# Designing a Minibinder for Thioredoxin

The target is bacterial thioredoxin: MFFLRNSIKYLVYLTSLLLFITNHSLSQPIKDLPFKNIVVHEVPKEIIGEEFLDFSGKKLKFNKFDHQINLINFWSTWCVPCKEEMPSIDKLVDVMGKDKVKIFAIDLEKINKKKTDKFFTDLKIKNFSTYYDPEYVLANKIGLRGLPTTLIVNRNGKEIARVIGSIDFADEKFISWLRNL

The starting binder is: MSESGDDEEVEVTVKVKNEKVYEELMRKGYLPLEPPKYNKKTKELTVTLNIKRGDADDARRIARR

Predicted complex (target, then binder):
Amino acid sequence: MFFLRNSIKYLVYLTSLLLFITNHSLSQPIKDLPFKNIVVHEVPKEIIGEEFLDFSGKKLKFNKFDHQINLINFWSTWCVPCKEEMPSIDKLVDVMGKDKVKIFAIDLEKINKKKTDKFFTDLKIKNFSTYYDPEYVLANKIGLRGLPTTLIVNRNGKEIARVIGSIDFADEKFISWLRNL
Amino acid sequence: MSESGDDEEVEVTVKVKNEKVYEELMRKGYLPLEPPKYNKKTKELTVTLNIKRGDADDARRIARR
């Protein structure tokens, strides 16, 4: 009788410990967002195979991602908050390093390399250039709602989050959050 | 099937009196995909937004400033 009662006590302690461990394992590492306009997806969205254009109109695809963090930034030259945030995207690359983060800027306008080169030169952008989606093919497939919008894509080609509207990409809390993804 | 609700995206067209009000809409997170259209006669900007239905009244309220 005493032996059986002791065995039940240890079983109760073991089950309580397992419940405590599993609950702690389920705590959320992403809930502490640096900006309110970041949307984190419960189910990451596939980006592999989606198409865009270079300055010559050549079709390119997102075939693979070699960087830990990939930012797909949708913009246009008429977009005031796009212009305001873009220097901070360039600074983000300086802080994190070109080996850690890759920028895919996507202009939604009719292809005009001279116009977009001038836009980048005037802003002193040195770490990336732009691609194009003038027919909104990529924009429609990812459900683009407005400019600017930035997709945050991991090494596996999954969009794990997006930024809707402008932020300071060089903000220390945002960079720390990116490094911990 | 989800019913029509506040999270459904809708197209909202607003007229704003100047670029400052247009910029206020964008900074609130009411973002266009197309450039605003200037009307020389009324001196207003026409802005087409693709936003959540629940935000439409707030966007119209800001646009009237």
């Amino acid at each position: 009788m005493f032996f059986l009662r002791n065995s039940i006590k240890y079983l109760v302690y073991l089950t309580s410990l397992l419940l405590f461990i599993t609950n702690h394992s389920l705590s959320q590492p992403i809930k502490d967002l640096p900006f309110k306009n970041i949307v984190v997806h419960e189910v990451p969205k596939e980006i592999i195979g989606e198409e865009f254009l270079d300055f010559s109109g050549k079709k390119l695809k997102f075939n693979k991602f070699d960087h830990q963090i990939n930012l797909i930034n949708f913009w246009s030259t008429w977009c005031v908050p796009c212009k305001e945030e873009m220097p901070s995207i360039d600074k983000l690359v300086d802080v994190m390093g070109k080996d850690k983060v890759k920028i895919f800027a996507i202009d939604l306008e009719k292809i005009n390399k001279k116009k977009t080169d001038k836009f980048f030169t005037d802003l002193k952008i040195k770490n990336f250039s732009t691609y194009y989606d003038p027919e909104y093919v990529l924009a429609n497939k990812i459900g683009l709602r407005g400019l600017p919008t930035t997709l945050i894509v991991n090494r596996n080609g999954k969009e794990i989050a997006r930024v809707i509207g402008s932020i300071d990409f060089a903000d220390e809390k945002f960079i720390s959050w990116l490094r911990n993804l | 099937m989800s019913e029509s609700g506040d999270d459904e995206e809708v197209e909202v067209t607003v007229k704003v009196k100047n670029e400052k009000v247009y910029e206020e809409l964008m900074r609130k997170g009411y973002l266009p995909l197309e450039p605003p259209k200037y009307n020389k006669k009324t001196k207003e900007l026409t802005v087409t937004l693709n936003i959540k239905r629940g935000d439409a009244d707030d966007a119209r309220r800001i646009a009237r400033r």

All structures and binding effects described here are computed predictions, not measurements.

## The binder's loop and second helix

**Problem.** Binder R27 forms a salt bridge with target E84. In the loop, P32 rests on target W78, L33 lies along target L144 through L147, and their backbones hydrogen-bond to target L147 and Y136, respectively. S4 has no lasting contact. What does S4E/R27K/P32N/L33D do?

Solution. The mutant is predicted to impair binding and cannot be placed reliably. Polar side chains may suit the loop's nonpolar contacts poorly, though no single swap can be blamed.

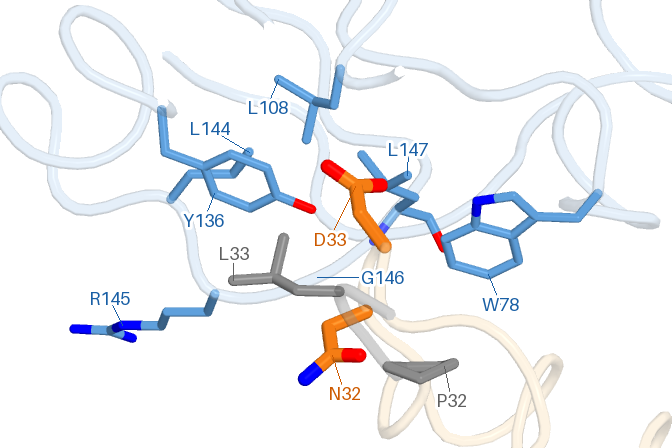
Binder L33D and P32N on the earlier pose near target W78, Y136 and L147, with old side chains gray, new ones orange and target residues blue. These views use one predicted model apiece and draw its polar contacts as dashes; some don't hold up in repeat predictions, and the text doesn't count them.

Problem. Binder E19, in the second helix, grazes target V80, while P32 meets target W78 and L147. How does E19Y/P32V fare?

Solution. A weaker binder is expected. Its position is uncertain, so contacts offer no explanation.

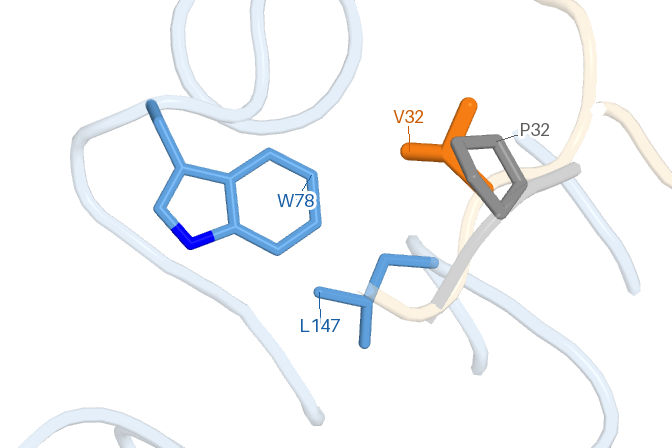
Binder P32V beside target W78 and L147.

## Charged residues and the loop

Problem. Binder E9, on the first strand, forms a salt bridge with target R145, and E23 in the second helix brushes target V80. What follows from E9R/E23D?

Solution. The pair is predicted to impair binding, with no dependable placement. Arginine at position 9 would probably repel target R145, although E23D may contribute.

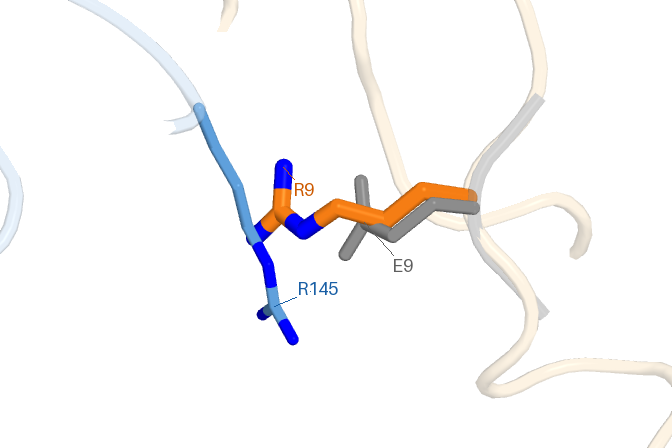
Binder E9R on the earlier pose, near target R145.

Problem. Binder R27 pairs with target E84. What happens with R27G alone?

Solution. This mutant is expected to be a weaker binder, and its binding mode is unresolved. Glycine cannot form the salt bridge and may also loosen the helix.

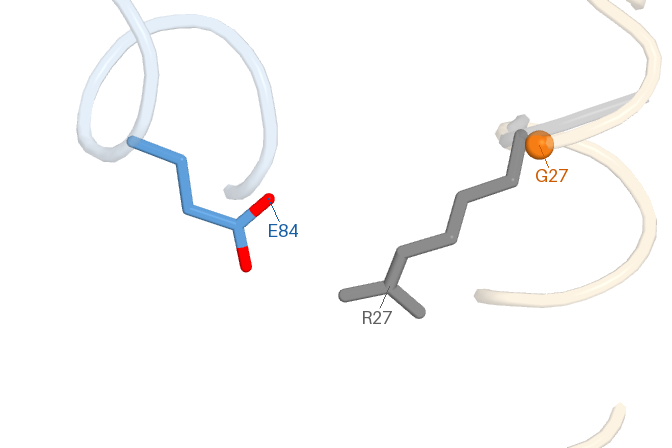
Binder R27G on the earlier pose, near target E84.

Problem. Binder L33 lies against target L144, R145, G146 and L147. How does L33E compare?

Solution. The swap is predicted to impair binding, leaving no trustworthy pose. Despite the nearby target R145, this spot seems to prefer leucine's nonpolar shape to a charge.

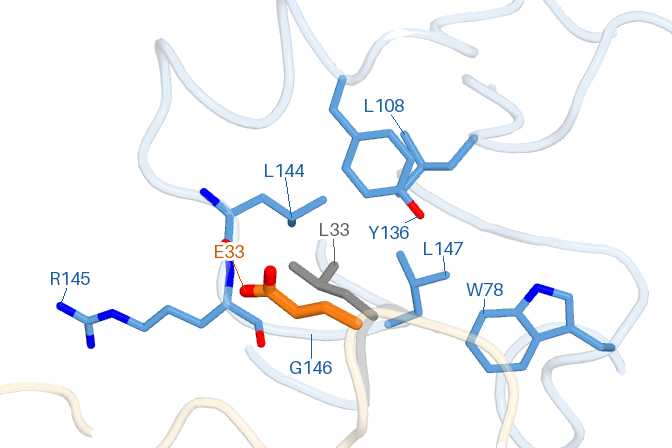
Binder L33E on the earlier pose, near target Y136 and L144 through L147.

## The helices

Problem. Binder E19 and Y22 only skim target V80 and W78, respectively. D7 and D58, in the first and third helices, make no lasting contact. What does D7E/E19Y/Y22F/D58E do?

Solution. It is predicted to improve binding and becomes the baseline. F22 settles against target W78, and Y19 hydrogen-bonds to that residue's backbone. Binder N50 now touches target R145 and bonds to its backbone, while E7 and E58 stay clear of the target. Better nonpolar contact with W78 is a plausible reason, but the swaps share the credit.

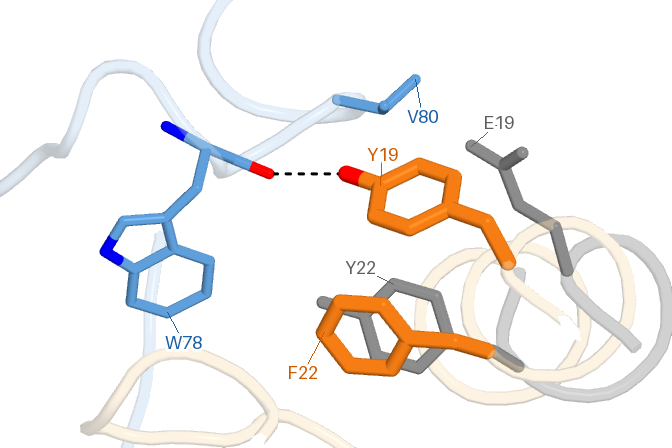
Binder E19Y and Y22F beside target W78 and V80.

## The loop and its flanking contacts

Problem. Binder L31, in the loop, touches target G146, L147 and I164. What is the effect of L31P?

Solution. A much weaker binder is expected, with no reliable pose. Proline has less reach than leucine and may distort the backbone beside binder P32's hydrogen bond.

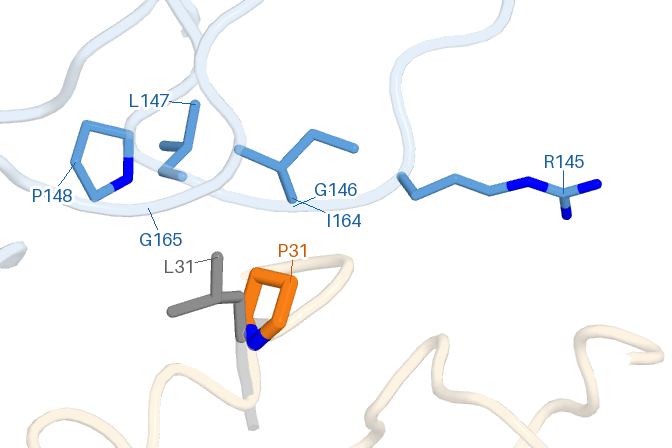
Binder L31P on the earlier pose, near target G146, L147 and I164.

Problem. Binder E9 and R27 form salt bridges with target R145 and E84, respectively. How does E9D/R27T fare?

Solution. It is predicted to impair binding greatly, and its placement is uncertain. Aspartate keeps the charge but is shorter, and threonine is neutral, so both bridges may suffer.

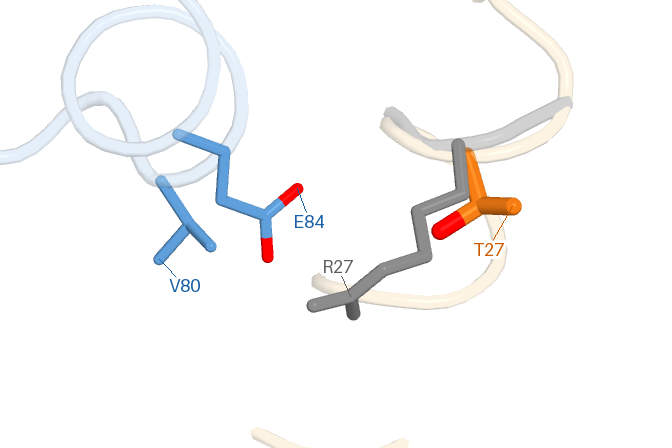
Binder R27T on the earlier pose, near target V80 and E84.

Problem. Binder M26, in the second helix, rests on target V80 and P81, and R27 pairs with target E84. L33 touches target Y136 and L144 through L147, while E34 skims target W78 and Y136. What does M26W/R27L/L33V/E34D do?

Solution. The mutant is expected to be a far weaker binder and finds no convincing position. Tryptophan may crowd the helix contact, leucine cannot form a salt bridge, and valine shortens the loop's reach. These effects cannot be separated.

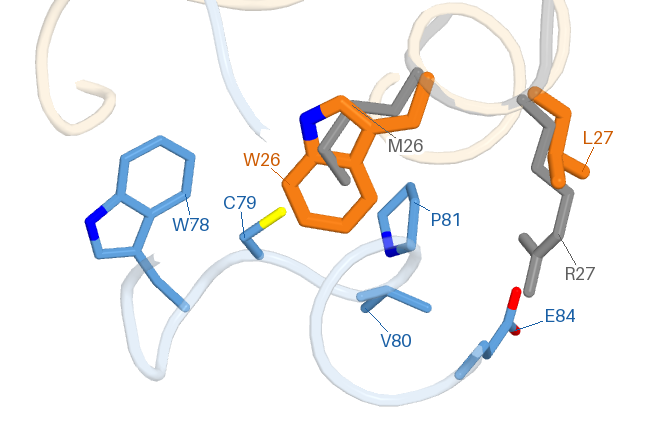
Binder M26W and R27L on the earlier pose, near target V80, P81 and E84.

Problem. Binder E23 now leans on target V80, and R27 pairs with target E84. L31 meets target G146, L147 and I164, and E34 grazes target W78 and Y136. What about E23L/R27I/L31V/E34N?

Solution. These swaps are predicted to impair binding severely, leaving the pose in doubt. The lost charge at 27 and the shorter side chain at 31 are both plausible causes.

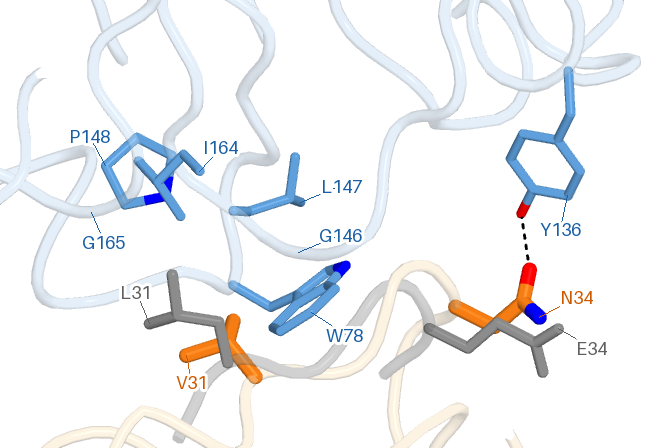
Binder L31V and E34N beside target W78, Y136, L147 and I164.

## The loop against target W78 and Y136

Problem. Binder P32 rests on target W78 and shares a backbone hydrogen bond with target L147. What does P32V alone do to the present baseline?

Solution. It is predicted to improve binding greatly and becomes the baseline. V32 keeps both interactions. Binder L31 gains contact with target R145, but L31 and L33 no longer lie against target L147, and Y19 loses its hydrogen bond.

These shifts do not clearly explain the gain. Valine may let the loop relax while remaining nonpolar against W78. Context evidently matters: E19Y/P32V was predicted to impair binding in the starting design, which lacked D7E/Y22F/D58E.

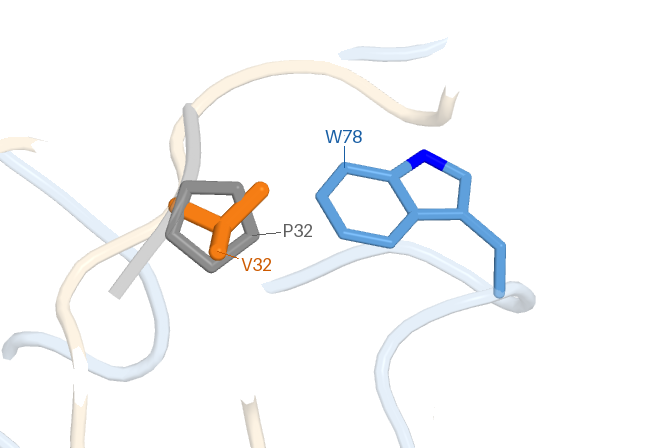
Binder P32V beside target W78.

Problem. Binder Y19 now only brushes target W78, and E34 skims target W78 and Y136. How does Y19M/E34Y compare?

Solution. This mutant is expected to be a stronger binder and is carried forward as the baseline. Y34 lies against target Y136, while M19 has no lasting contact. The new aromatic pairing is the likelier cause, though it is not tested alone.

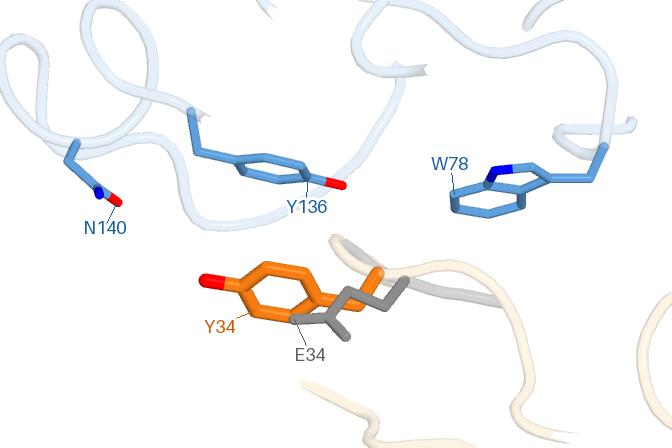
Binder E34Y beside target W78, Y136 and N140.

Problem. Binder M19 makes no lasting contact, while V32 sits on target W78 and bonds to the backbone of target L147. What follows from M19E/V32N?

Solution. The pair is predicted to impair binding sharply. E19 also stays clear of the target, and N32 only grazes target W78 and R145 through L147, without the backbone bond. Binder M26 loses contact with target V80. Suspicion falls mainly on the polar asparagine.

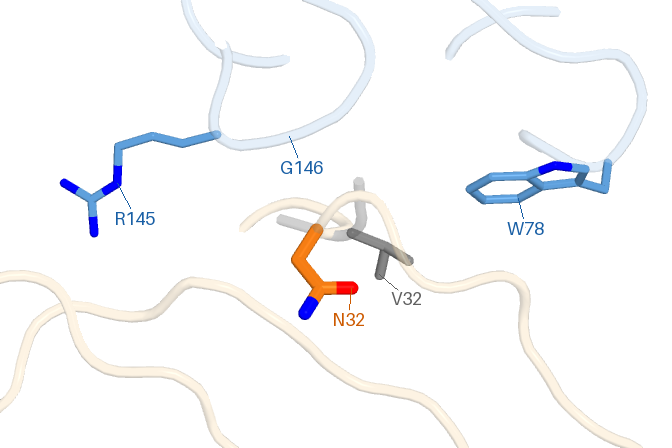
Binder V32N beside target W78, R145 and G146.

Problem. Binder V32 has the same contacts with target W78 and L147. What does V32N do by itself?

Solution. A much weaker binder is expected, so this swap suffices for a large loss. Here N32 keeps both the W78 contact and the backbone bond, although binder M26 again leaves target V80. An amide probably suits the tryptophan ring less well than valine does, even when the contacts look alike.

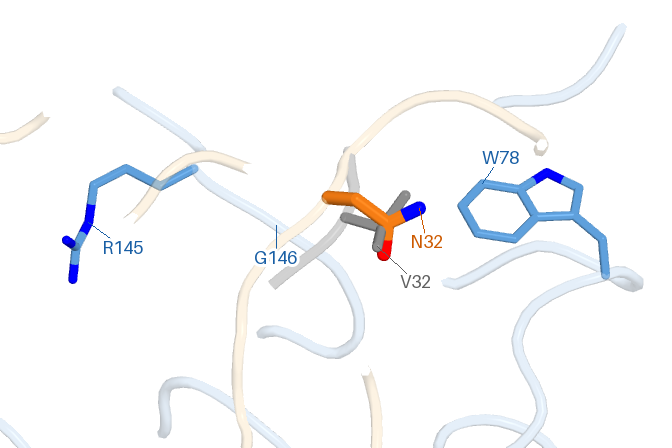
The single binder swap V32N beside target W78, R145 and G146.

## Side-chain shape in the helix and loop

Problem. Binder E23 leans on target V80. L33 touches target Y136, L144, R145 and G146, with a backbone hydrogen bond to Y136. How does E23L/L33I fare?

Solution. It is predicted to impair binding greatly and cannot be positioned with confidence. Isoleucine branches closer to the backbone than leucine and may fit poorly, but E23L could also be responsible.

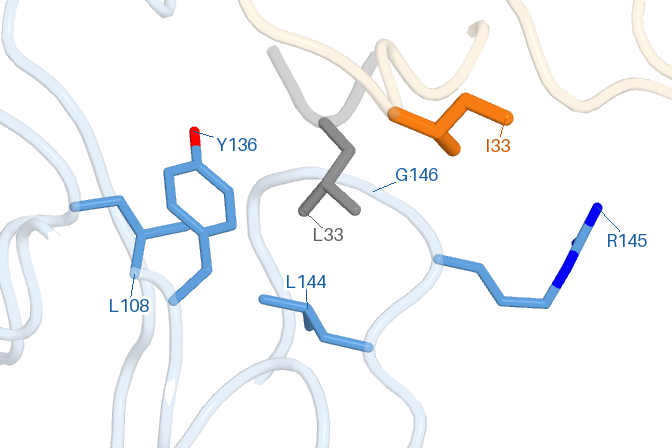
Binder L33I on the earlier pose, near target Y136, L144, R145 and G146.

Problem. Binder E9 pairs with target R145, and M26 covers target W78 through P81. R27 touches target V80 and pairs with E84, while V32 meets target W78 and L147. What does E9M/M26F/R27K/V32I do?

Solution. The mutant is expected to be a far weaker binder, with no dependable pose. Methionine at 9 cannot form the salt bridge, and the other swaps keep their general chemistry but change shape. Any of them could contribute.

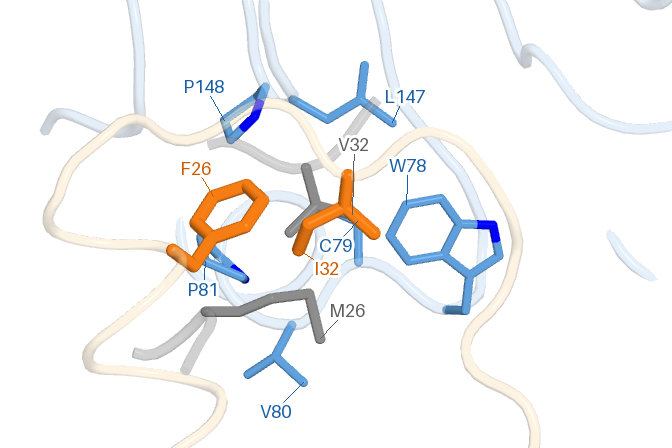
Binder M26F and V32I beside target W78, V80, P81 and L147.

## What thioredoxin wants from a binder

The best design carries D7E/E19M/Y22F/P32V/E34Y/D58E. It is expected to be a much stronger binder than the start, and its interface is modelled with confidence.

Its sequence is: MSESGDEEEVEVTVKVKNMKVFEELMRKGYLVLYPPKYNKKTKELTVTLNIKRGDADEARRIARR

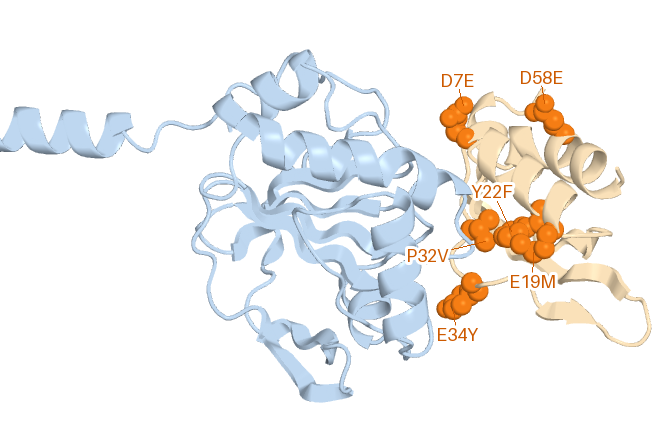
The final complex, with the target pale blue, the binder pale orange and side chains that differ from the start as orange spheres.

The predictions favor nonpolar side chains around target W78, supplied by binder F22, M26, V32 and P35. Valine at 32 has the clearest support, within this improved background. In the loop, the predictions also favor L31 against target I164, L33 along target L144 through G146, and an aromatic Y34 against target Y136. Backbone hydrogen bonds link binder V32 to target L147 and binder L33 to target Y136, while binder N50 bonds to the backbone of target R145.

Long, complementary charges appear to suit the flanks: binder E9 for target R145 and binder R27 for target E84. Binder E23 and M26 rest on target V80.

Single swaps argue against glycine at binder position 27, proline at 31, asparagine at 32 and glutamate at 33. Replacing E9, E23 or M26, or putting valine or isoleucine at 33, is also disfavored, though only as part of combined swaps.